# Refining an antibody Fv against Mu-like prophage protein gp36

Target, Mu-like prophage protein gp36: MPYAVESDITDLYGPQLLIKIADYDRDGIPDPEVVQKGLRSADEIINAYLSALYTLPLPSTPGVVREAAVDIAVYKIALLRAGRTDEMRLRYEDALKLLEKISTGKVGLGLTPGEGGAGTPGAIDTGPSKAGRSIRTVRS

Starting Fv, numbered sequentially along each chain: VH: QVQLVQSGAEVKKPGSSVKVSCKASGYTFTGGDTHWVRQAPGQGLEWIGVIDPDFDLTAYNQKFKGRATITADKSTSTAYMELSSLRSEDTAVYYCARMAFSYSSGGLIVDVWGQGTLVTVSS VL: QIQLTQSPSSLSASVGDRVTITCSASSSVNSIYWYQQKPGKAPKAWIYKTSNLASGVPSRFSGSGSGTDYTLTISSLQPEDFATYYCQQFYSYPYTFGGGTKVEIK

Computed backbone of the complex, before any changes:
């Protein structure tokens, strides 16, 4: 399950930036396969960090994790076309710092560690991170 | 810790090709880009190109486009740089280097260099 | 492409001297990275993002600059500081290096 989708990128960076970095074939449109490859690369990185404390997949995607996925994907996609700007680099670095803190327990996600992966949909805390707002998935 | 171990020195004739390997050990989930840099005897450093193995994309110094090919094999954690149509001026030490996030530095840094591979092109 | 010009290309200095090395870019870059290299060895990261010391680099080293003009300074040169120093930019491809500055014993 992806942590972010293409519209999450355009919401944070704007559609013109996405065209600039993801139009590898120069037809004026972001290449969907490039965008999806960037998002999958971000998912792999995030899963590597989160698996230290959580059973994956998560029951829901916290907003900070979704934002990290966007920042990682943008950084990865931008390698060839527009080059990686300082802003992209800073956001990538901050995403990795956050994920490391999550992986060591210094930052919580508002989820119960070890509660993922049951395949039960729908128990989602969609708000900003707040202790005590987690919705626990009943395990079978 | 991450180490980059390169293949051994090579002696090549003009017009041939060379393929240098760069094996990472101690690989971490933070990953990184692999850069290739060369240094001719008594000369400075010259950037050849980069590969992001997660995205399987490369960028090259235009000076080497058409002659340099950078690849990676994620299953063996090994990057490769092949240089074709060798000339005497390609005699150099070829380095691989990793650019990755360093938690101790708080940023992206070229933190690990291979030991270098001497390629000598002579007739 | 962005050319980086280091100055001087070489210098001779004594232990205890203050040494300043410059790196000038042909067009504006956002930051400069510095490497130390000793004969027969791979380069080592020395300063990243203009002014941040890499792990293990002594505090006598500093970096500064913006735009096109960047410097590496050694406040009091030590015997282990005799090496060649390179700057590099990551602003645009190709990621060019400066020509190097060799710091030698006087």
């Amino acid at each position: 399950m992806p942590y972010a989708v293409e519209s999450d990128i355009t919401d944070l960076y704007g559609p013109q930036l996405l065209i600039k970095i993801a139009d590898y074939d120069r037809d004026g449109i972001p290449d969907p396969e490039v965008v999806q490859k960037g998002l999958r690369s971000a998912d792999e990185i995030i899963n590597a960090y989160l698996s230290a404390l959580y059973t994956l997949p998560l029951p829901s995607t916290p907003g900070v994790v979704r934002e990290a996925a966007v920042d990682i994907a943008v950084y990865k996609i931008a390698l060839l076309r527009a080059g990686r700007t300082d802003e992209m680099r800073l956001r990538y670095e901050d995403a990795l710092k956050l994920l490391e803190k999550i992986s060591t327990g210094k930052v919580g996600l508002g989820l119960t560690p070890g509660e993922g992966g049951a395949g039960t949909p729908g128990a989602i805390d969609t708000g900003p991170s707040k202790a005590g707002r987690s919705i626990r998935t009943v395990r079978s | 810790q991450v180490q980059l171990v390169q293949s051994g020195a090579e002696v090549k004739k003009p017009g041939s090709s060379v393929k240098v390997s760069c094996k990472a050990s101690g690989y971490t989930f933070t990953g990184g880009d692999t850069h290739w840099v060369r240094q001719a005897p008594g000369q400075g450093l010259e950037w050849i190109g980069v590969i992001d193995p997660d995205f399987d994309l490369t960028a090259y110094n235009q000076k080497f486009k058409g002659r340099a090919t950078i690849t990676a094999d994620k299953s063996t954690s090994t990057a490769y740089m092949e240089l074709s149509s060798l000339r005497s001026e390609d005699t150099a030490v070829y380095y691989c280097a990793r650019m990755a996030f360093s938690y101790s530095s708080g940023g992206l840094i070229v933190d690990v260099w291979g030991q270098g591979t001497l390629v000598t092109v002579s007739s | 492409q962005i050319q980086l010009t280091q100055s001087p290309s070489s210098l001779s200095a004594s232990v205890g001297d203050r040494v300043t090395i410059t790196c000038s870019a042909s067009s504006s870059v956002n930051s400069i990275y510095w490497y130390q290299q000793k004969p027969g060895k791979a380069p080592k990261a020395w300063i990243y993002k203009t002014s941040n010391l890499a792990s293990g680099v002594p505090s006598r080293f500093s970096g500064s600059g913006s735009g096109t003009d960047y410097t590496l300074t050694i406040s009091s040169l030590q015997p282990e500081d005799f090496a060649t120093y390179y700057c590099q930019q990551f602003y645009s491809y190709p990621y060019t290096f400066g020509g190097g500055t060799k710091v030698e014993i006087k």

All structures and outcomes here are computational predictions, untested by experiment.

## Variant 1

What happens with heavy-chain L57K/D111L?

Prediction: It is strongly damaging. Heavy-chain Leu57 in CDR-H2 originally rests against target Tyr24, while heavy-chain Asp111 in CDR-H3 has no lasting target contact. Putting a charge at a nonpolar contact may hurt, but the variant cannot be placed reliably. The starting design remains the template, the best so far.

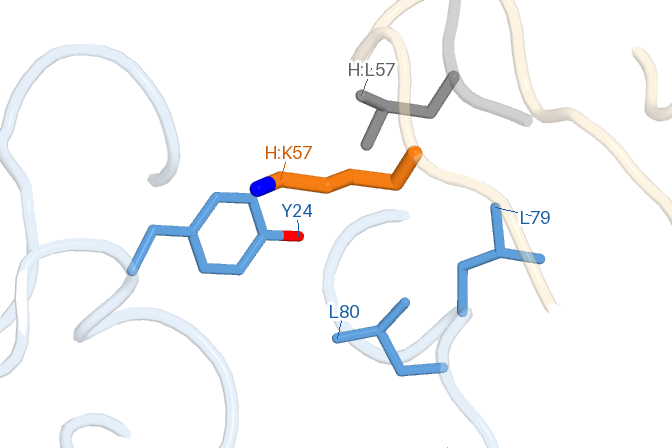
Heavy-chain L57K near target Tyr24, Leu79 and Leu80, with the old side chain gray, the new one orange and target residues blue. These views use one predicted model apiece and draw its polar contacts as dashes; some don't hold up in repeat predictions, and the text doesn't count them.

## Variant 2

How does light-chain N30S/F90D fare?

Prediction: It is tolerated, with no real gain, so the template stays. In CDR-L1, serine keeps asparagine's hydrogen bond to target Asp86. In CDR-L3, aspartate forms a salt bridge with target Arg89, which phenylalanine only grazed. Light-chain Tyr93 loses its hydrogen bond to the target Leu79 backbone, perhaps offsetting that bridge.

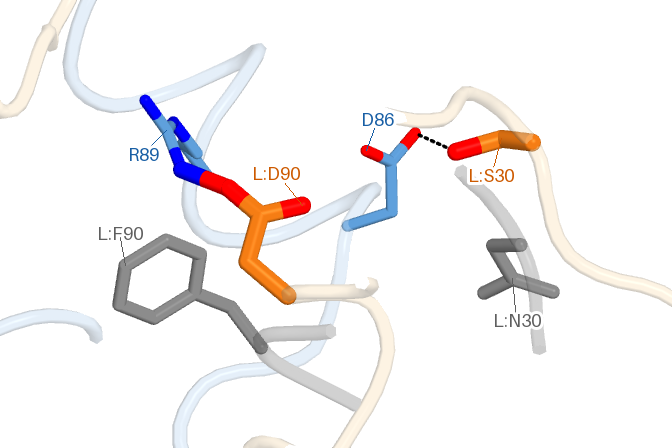
Light-chain N30S/F90D beside target Asp86 and Arg89.

## Variant 3

What does heavy-chain F101L/L108Q do in CDR-H3?

Prediction: It underperforms badly in silico. In the template, heavy-chain Phe101 lies against target Glu93, Leu96 and Lys97, and heavy-chain Leu108 nestles among target Tyr75, Arg89, Tyr92 and Glu93. No dependable pose emerges for the variant; smaller or more polar side chains may cover this helical surface poorly.

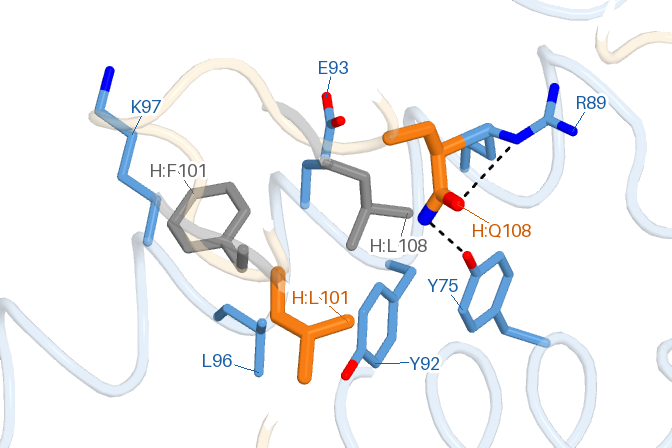
Heavy-chain F101L/L108Q among target Tyr75, Tyr92, Glu93 and Leu96.

## Variant 4

What about heavy-chain D33P with light-chain K49R?

Prediction: The pair is severely damaging, and its placement is uncertain. Heavy-chain Asp33 (CDR-H1) normally forms a salt bridge with target Arg84, as light-chain Lys49 (CDR-L2) does with target Glu93. Arginine preserves charge, whereas proline removes it and constrains the backbone, making proline a plausible but unproven cause.

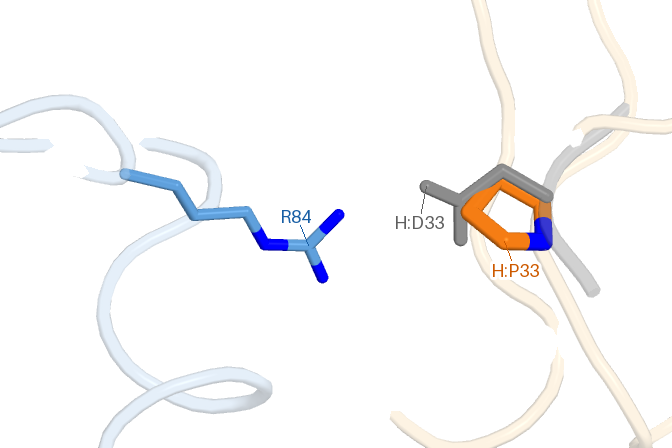
Heavy-chain D33P, overlaid on the template's pose, near target Arg84.

## Variant 5

Does heavy-chain S102E/L108G help or hurt?

Prediction: It falls far below the template. Within CDR-H3, Ser102 makes no consistent contact, while Leu108 combines side-chain packing with a backbone hydrogen bond to target Glu93. Glycine cannot supply that packing, and glutamate might repel nearby acidic residues, though there is no trustworthy pose to check.

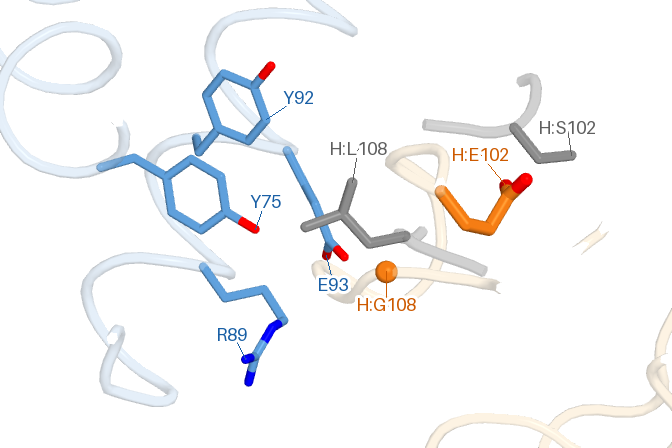
Heavy-chain S102E/L108G, overlaid on the template's pose, with target Tyr75, Arg89, Tyr92 and Glu93.

## Variant 6

Where does heavy-chain F101L/Y103F lead?

Prediction: To a large loss, with no settled complex. Heavy-chain Tyr103 in CDR-H3 originally touches target Tyr49 and Glu100, hydrogen-bonding to the former. Phenylalanine lacks its hydroxyl, but F101L also appears in variant 3, so losing the heavy-chain Phe101 ring could explain both results.

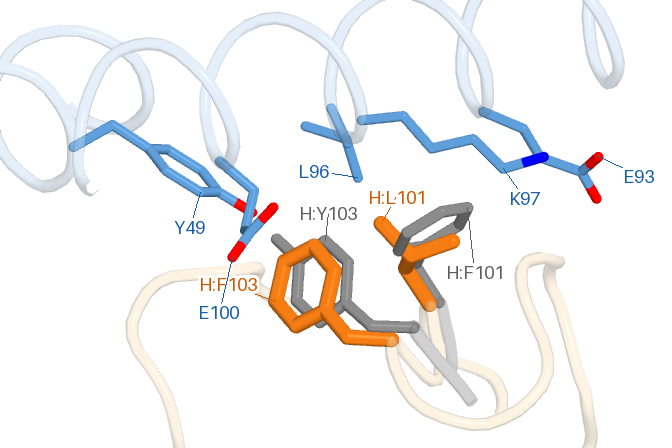
Heavy-chain F101L/Y103F near target Tyr49, Leu96, Lys97 and Glu100.

## Variant 7

What would you expect from heavy-chain F55Y/F101T?

Prediction: It is highly damaging. The template's Phe55, in CDR-H2, packs against target Lys37, Gly38 and Ile77, with a backbone hydrogen bond to Lys37. Tyrosine adds a polar tip there, while threonine removes a ring from CDR-H3. With the pose unresolved, either could be responsible.

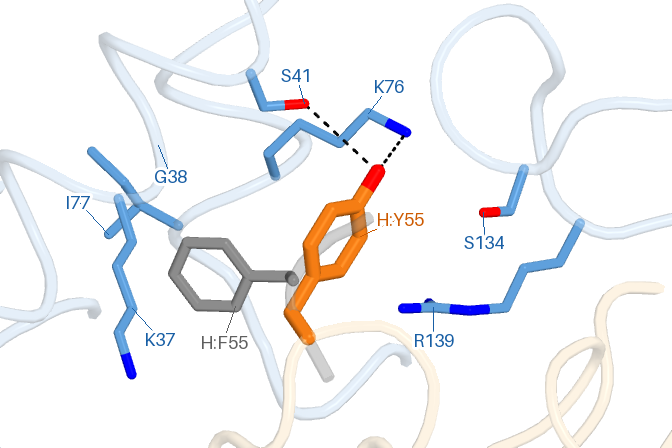
Heavy-chain F55Y near target Lys37, Gly38 and Ile77.

## Variant 8

How about heavy-chain F55Q with light-chain Y33R?

Prediction: It underperforms by a wide margin and finds no reliable placement. Glutamine replaces the ring lying against target Gly38 and Ile77. Light-chain Tyr33 in CDR-L1 only brushes target Arg89, but arginine there could bring like charges together.

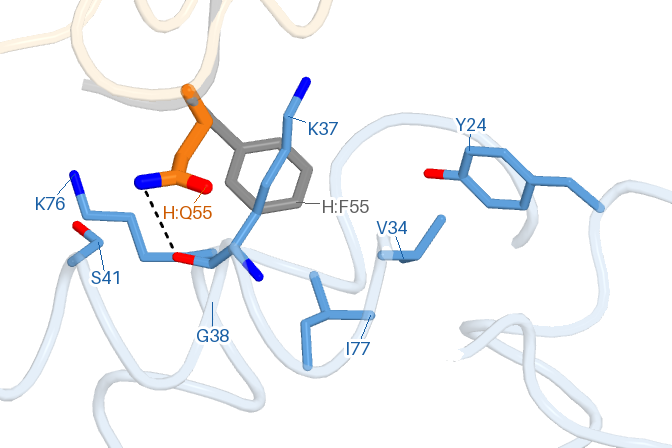
Heavy-chain F55Q near target Lys37, Gly38, Ser41 and Ile77.

## Variant 9

What follows from heavy-chain F29I/F55Y?

Prediction: It is damaging. Heavy-chain Phe29 in CDR-H1 originally leans on target Ala48 and Tyr49. Branched isoleucine may fit that patch less well than a flat ring, or the added CDR-H2 hydroxyl may interfere; the modelled complex is too uncertain to say.

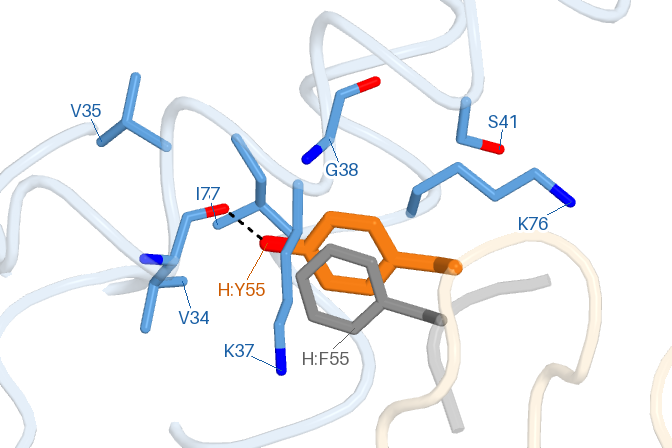
Heavy-chain F55Y with target Val34, Lys37, Gly38 and Ile77.

## Variant 10

How does heavy-chain T30Q/F101Y compare?

Prediction: It underperforms in silico. Heavy-chain Thr30 in CDR-H1 scarcely reaches target Tyr49 and Tyr92, whereas heavy-chain Phe101 lies along the helix bearing target Leu96. Both mutations add bulk and might crowd the interface, but no convincing pose confirms this.

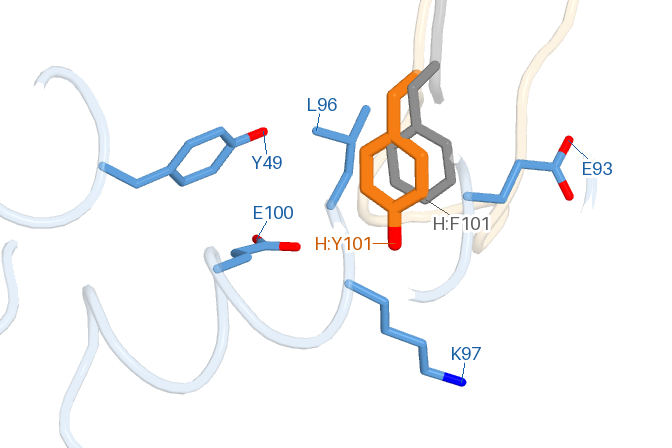
Heavy-chain F101Y beside target Glu93, Leu96 and Lys97.

## Variant 11

What does light-chain F90Q/Y91S do in CDR-L3?

Prediction: It is strongly advantageous and becomes the template. Light-chain Gln90 packs against and hydrogen-bonds to target Arg89, which phenylalanine hardly touched. Light-chain Ser91 hydrogen-bonds to target Asp86, where tyrosine had no steady partner. Smaller polar groups seem to suit this charged patch, although their contributions cannot be separated.

Elsewhere, heavy-chain Leu108 gains a backbone hydrogen bond to target Arg89, and light-chain Tyr93 gains packing against target Ala82 and a hydrogen bond to target Arg84. CDR-H2 gives up its salt bridges from Asp52 to target Arg84 and from Asp54 to target Lys76, along with its contact with target Tyr24.

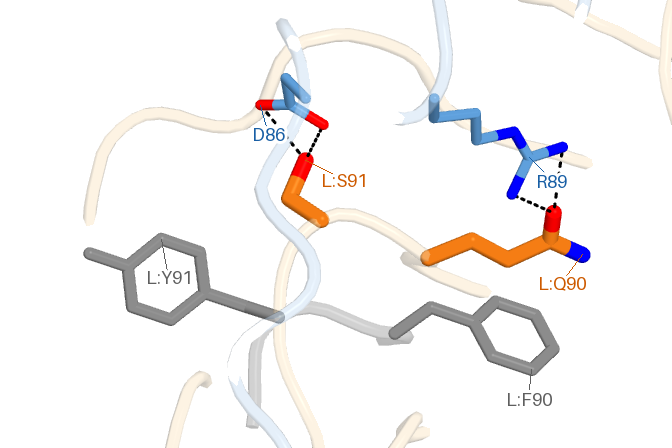
Light-chain F90Q/Y91S beside target Asp86 and Arg89.

## Variant 12

What happens with light-chain S91H/Y93G?

Prediction: It underperforms the new template. Histidine keeps serine's hydrogen bond to target Asp86 and adds packing. Glycine, however, loses tyrosine's contacts with target Leu79, Ala82 and Arg84. That loss probably outweighs the restored salt bridge between heavy-chain Asp52 and target Arg84.

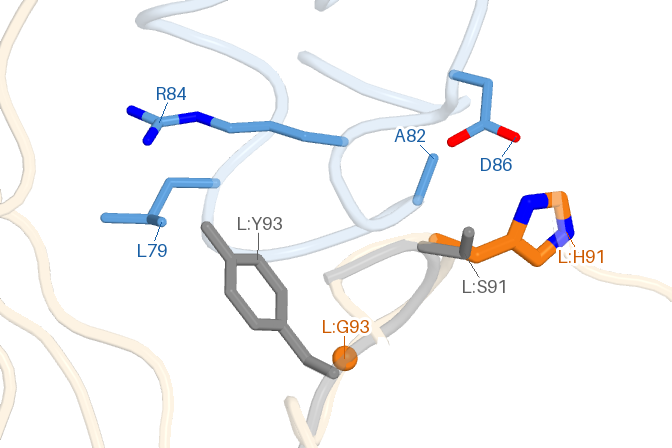
Light-chain S91H/Y93G near target Leu79, Ala82, Arg84 and Asp86.

## Variant 13

What about heavy-chain Y103K with light-chain N30G?

Prediction: The pair is advantageous and is carried forward into the template. Lysine keeps tyrosine's packing against target Glu100 but drops the hydrogen bond that tyrosine was by now making to target Lys106. Glycine trades asparagine's packing against target Asp86 for a backbone hydrogen bond. Heavy-chain Phe101 loses contact with target Glu93. The new bond or a positive charge near Glu100 may help, though no salt bridge forms there.

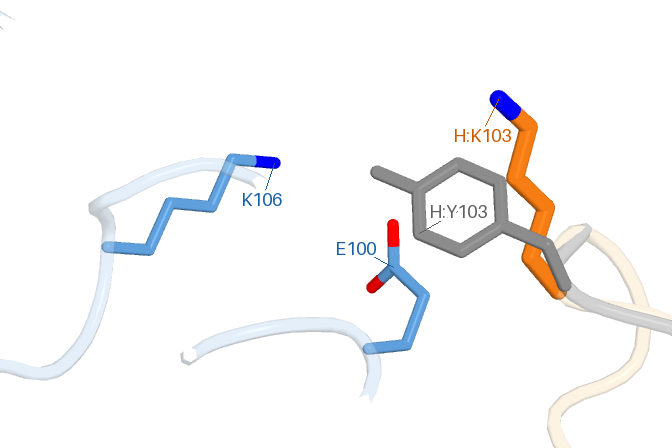
Heavy-chain Y103K with target Glu100 and Lys106.

## Variant 14

How does heavy-chain K103R fare with light-chain Q90Y?

Prediction: It is very damaging. Arginine, like lysine, rests against target Glu100. Tyrosine still packs against target Arg89, but a backbone hydrogen bond replaces glutamine's bond. Heavy-chain Leu108 and light-chain Tyr33 lose their hydrogen bonds to that arginine, and Leu108 leaves target Tyr75. The bulky ring may disturb this network, despite contacts regained elsewhere.

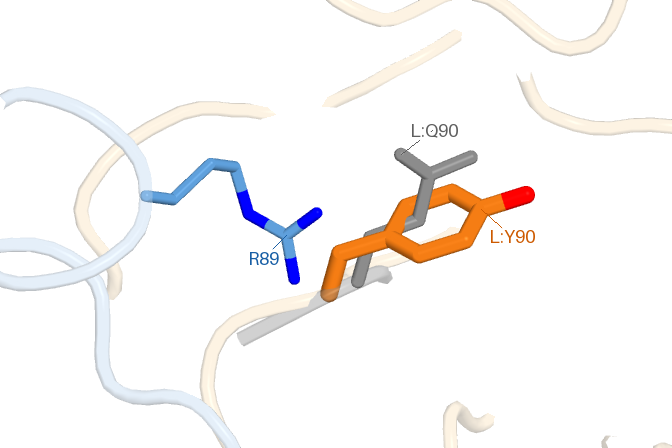
Light-chain Q90Y beside target Arg89.

## Variant 15

Does heavy-chain D54R/F55D help or hurt?

Prediction: It falls short of the template. Heavy-chain Asp54 only skims target Lys76, whereas arginine reaches target Ser41 and Ile45 and forms a salt bridge with target Glu44. Heavy-chain Asp55 hydrogen-bonds to Ser41 but abandons phenylalanine's contacts with target Lys37, Gly38, Lys76 and Ile77. The new contacts apparently cannot replace the aromatic packing.

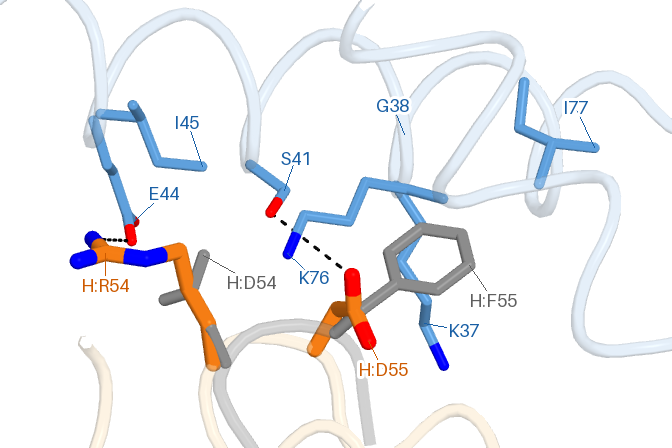
Heavy-chain D54R/F55D among target Lys37, Ser41, Glu44 and Ile77.

## Variant 16

What would you expect from heavy-chain A59L with light-chain N52H?

Prediction: It is damaging. In CDR-H2, leucine touches target Leu79 just as alanine does; in CDR-L2, neither asparagine nor histidine steadily engages the target. The CDR-H2 salt bridges lost earlier return, but heavy-chain Leu108 loses target Tyr75 and light-chain Tyr93 loses its hydrogen bond to target Arg84. Perhaps the larger leucine shifts the Fv.

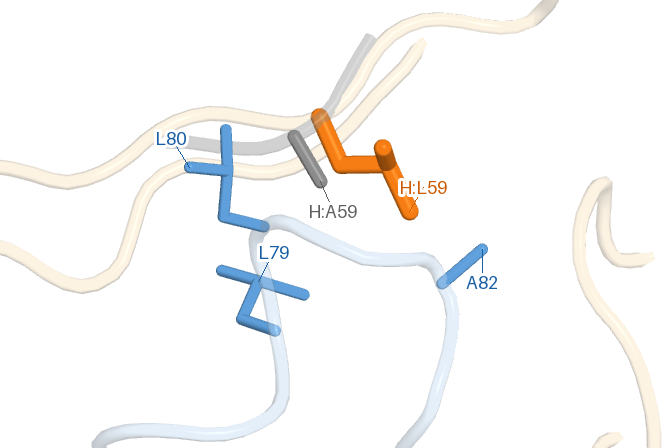
Heavy-chain A59L near target Leu79, Leu80 and Ala82.

## What does gp36 want from a binder?

Variant 13 is the best overall. Carrying heavy-chain Y103K and light-chain N30G/F90Q/Y91S, it far outperforms the start in silico and has a confidently modelled interface.

Final sequence: VH: QVQLVQSGAEVKKPGSSVKVSCKASGYTFTGGDTHWVRQAPGQGLEWIGVIDPDFDLTAYNQKFKGRATITADKSTSTAYMELSSLRSEDTAVYYCARMAFSKSSGGLIVDVWGQGTLVTVSS VL: QIQLTQSPSSLSASVGDRVTITCSASSSVGSIYWYQQKPGKAPKAWIYKTSNLASGVPSRFSGSGSGTDYTLTISSLQPEDFATYYCQQQSSYPYTFGGGTKVEIK

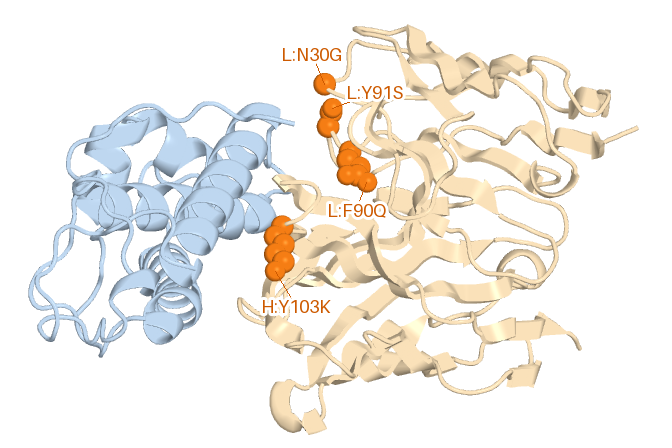
The final complex, with the target pale blue, the binder pale orange and side chains that differ from the start as orange spheres.

The predictions favor hydrophobic heavy-chain anchors on the target's helices: Phe55 against target Gly38 and Ile77, Phe101 against target Leu96 and Lys97, and Leu108 against target Tyr75 and Tyr92. Light-chain Tyr93 adds a ring over target Leu79, Ala82 and Arg84. Every variant replacing one of these underperforms, though always with a second mutation present.

Around target Asp86 and Arg89, they favor compact hydrogen-bonding partners: light-chain Gln90, Ser91 and the Gly30 backbone. Complementary charges complete the interface, with heavy-chain Asp33, Asp52 and Lys103 facing target Arg84, Lys76 and Glu100 respectively, and light-chain Lys49 facing target Glu93.

They disfavor shrinking the anchors or making them polar, returning a ring to light-chain position 90, and gaining salt bridges at the expense of the anchors' packing.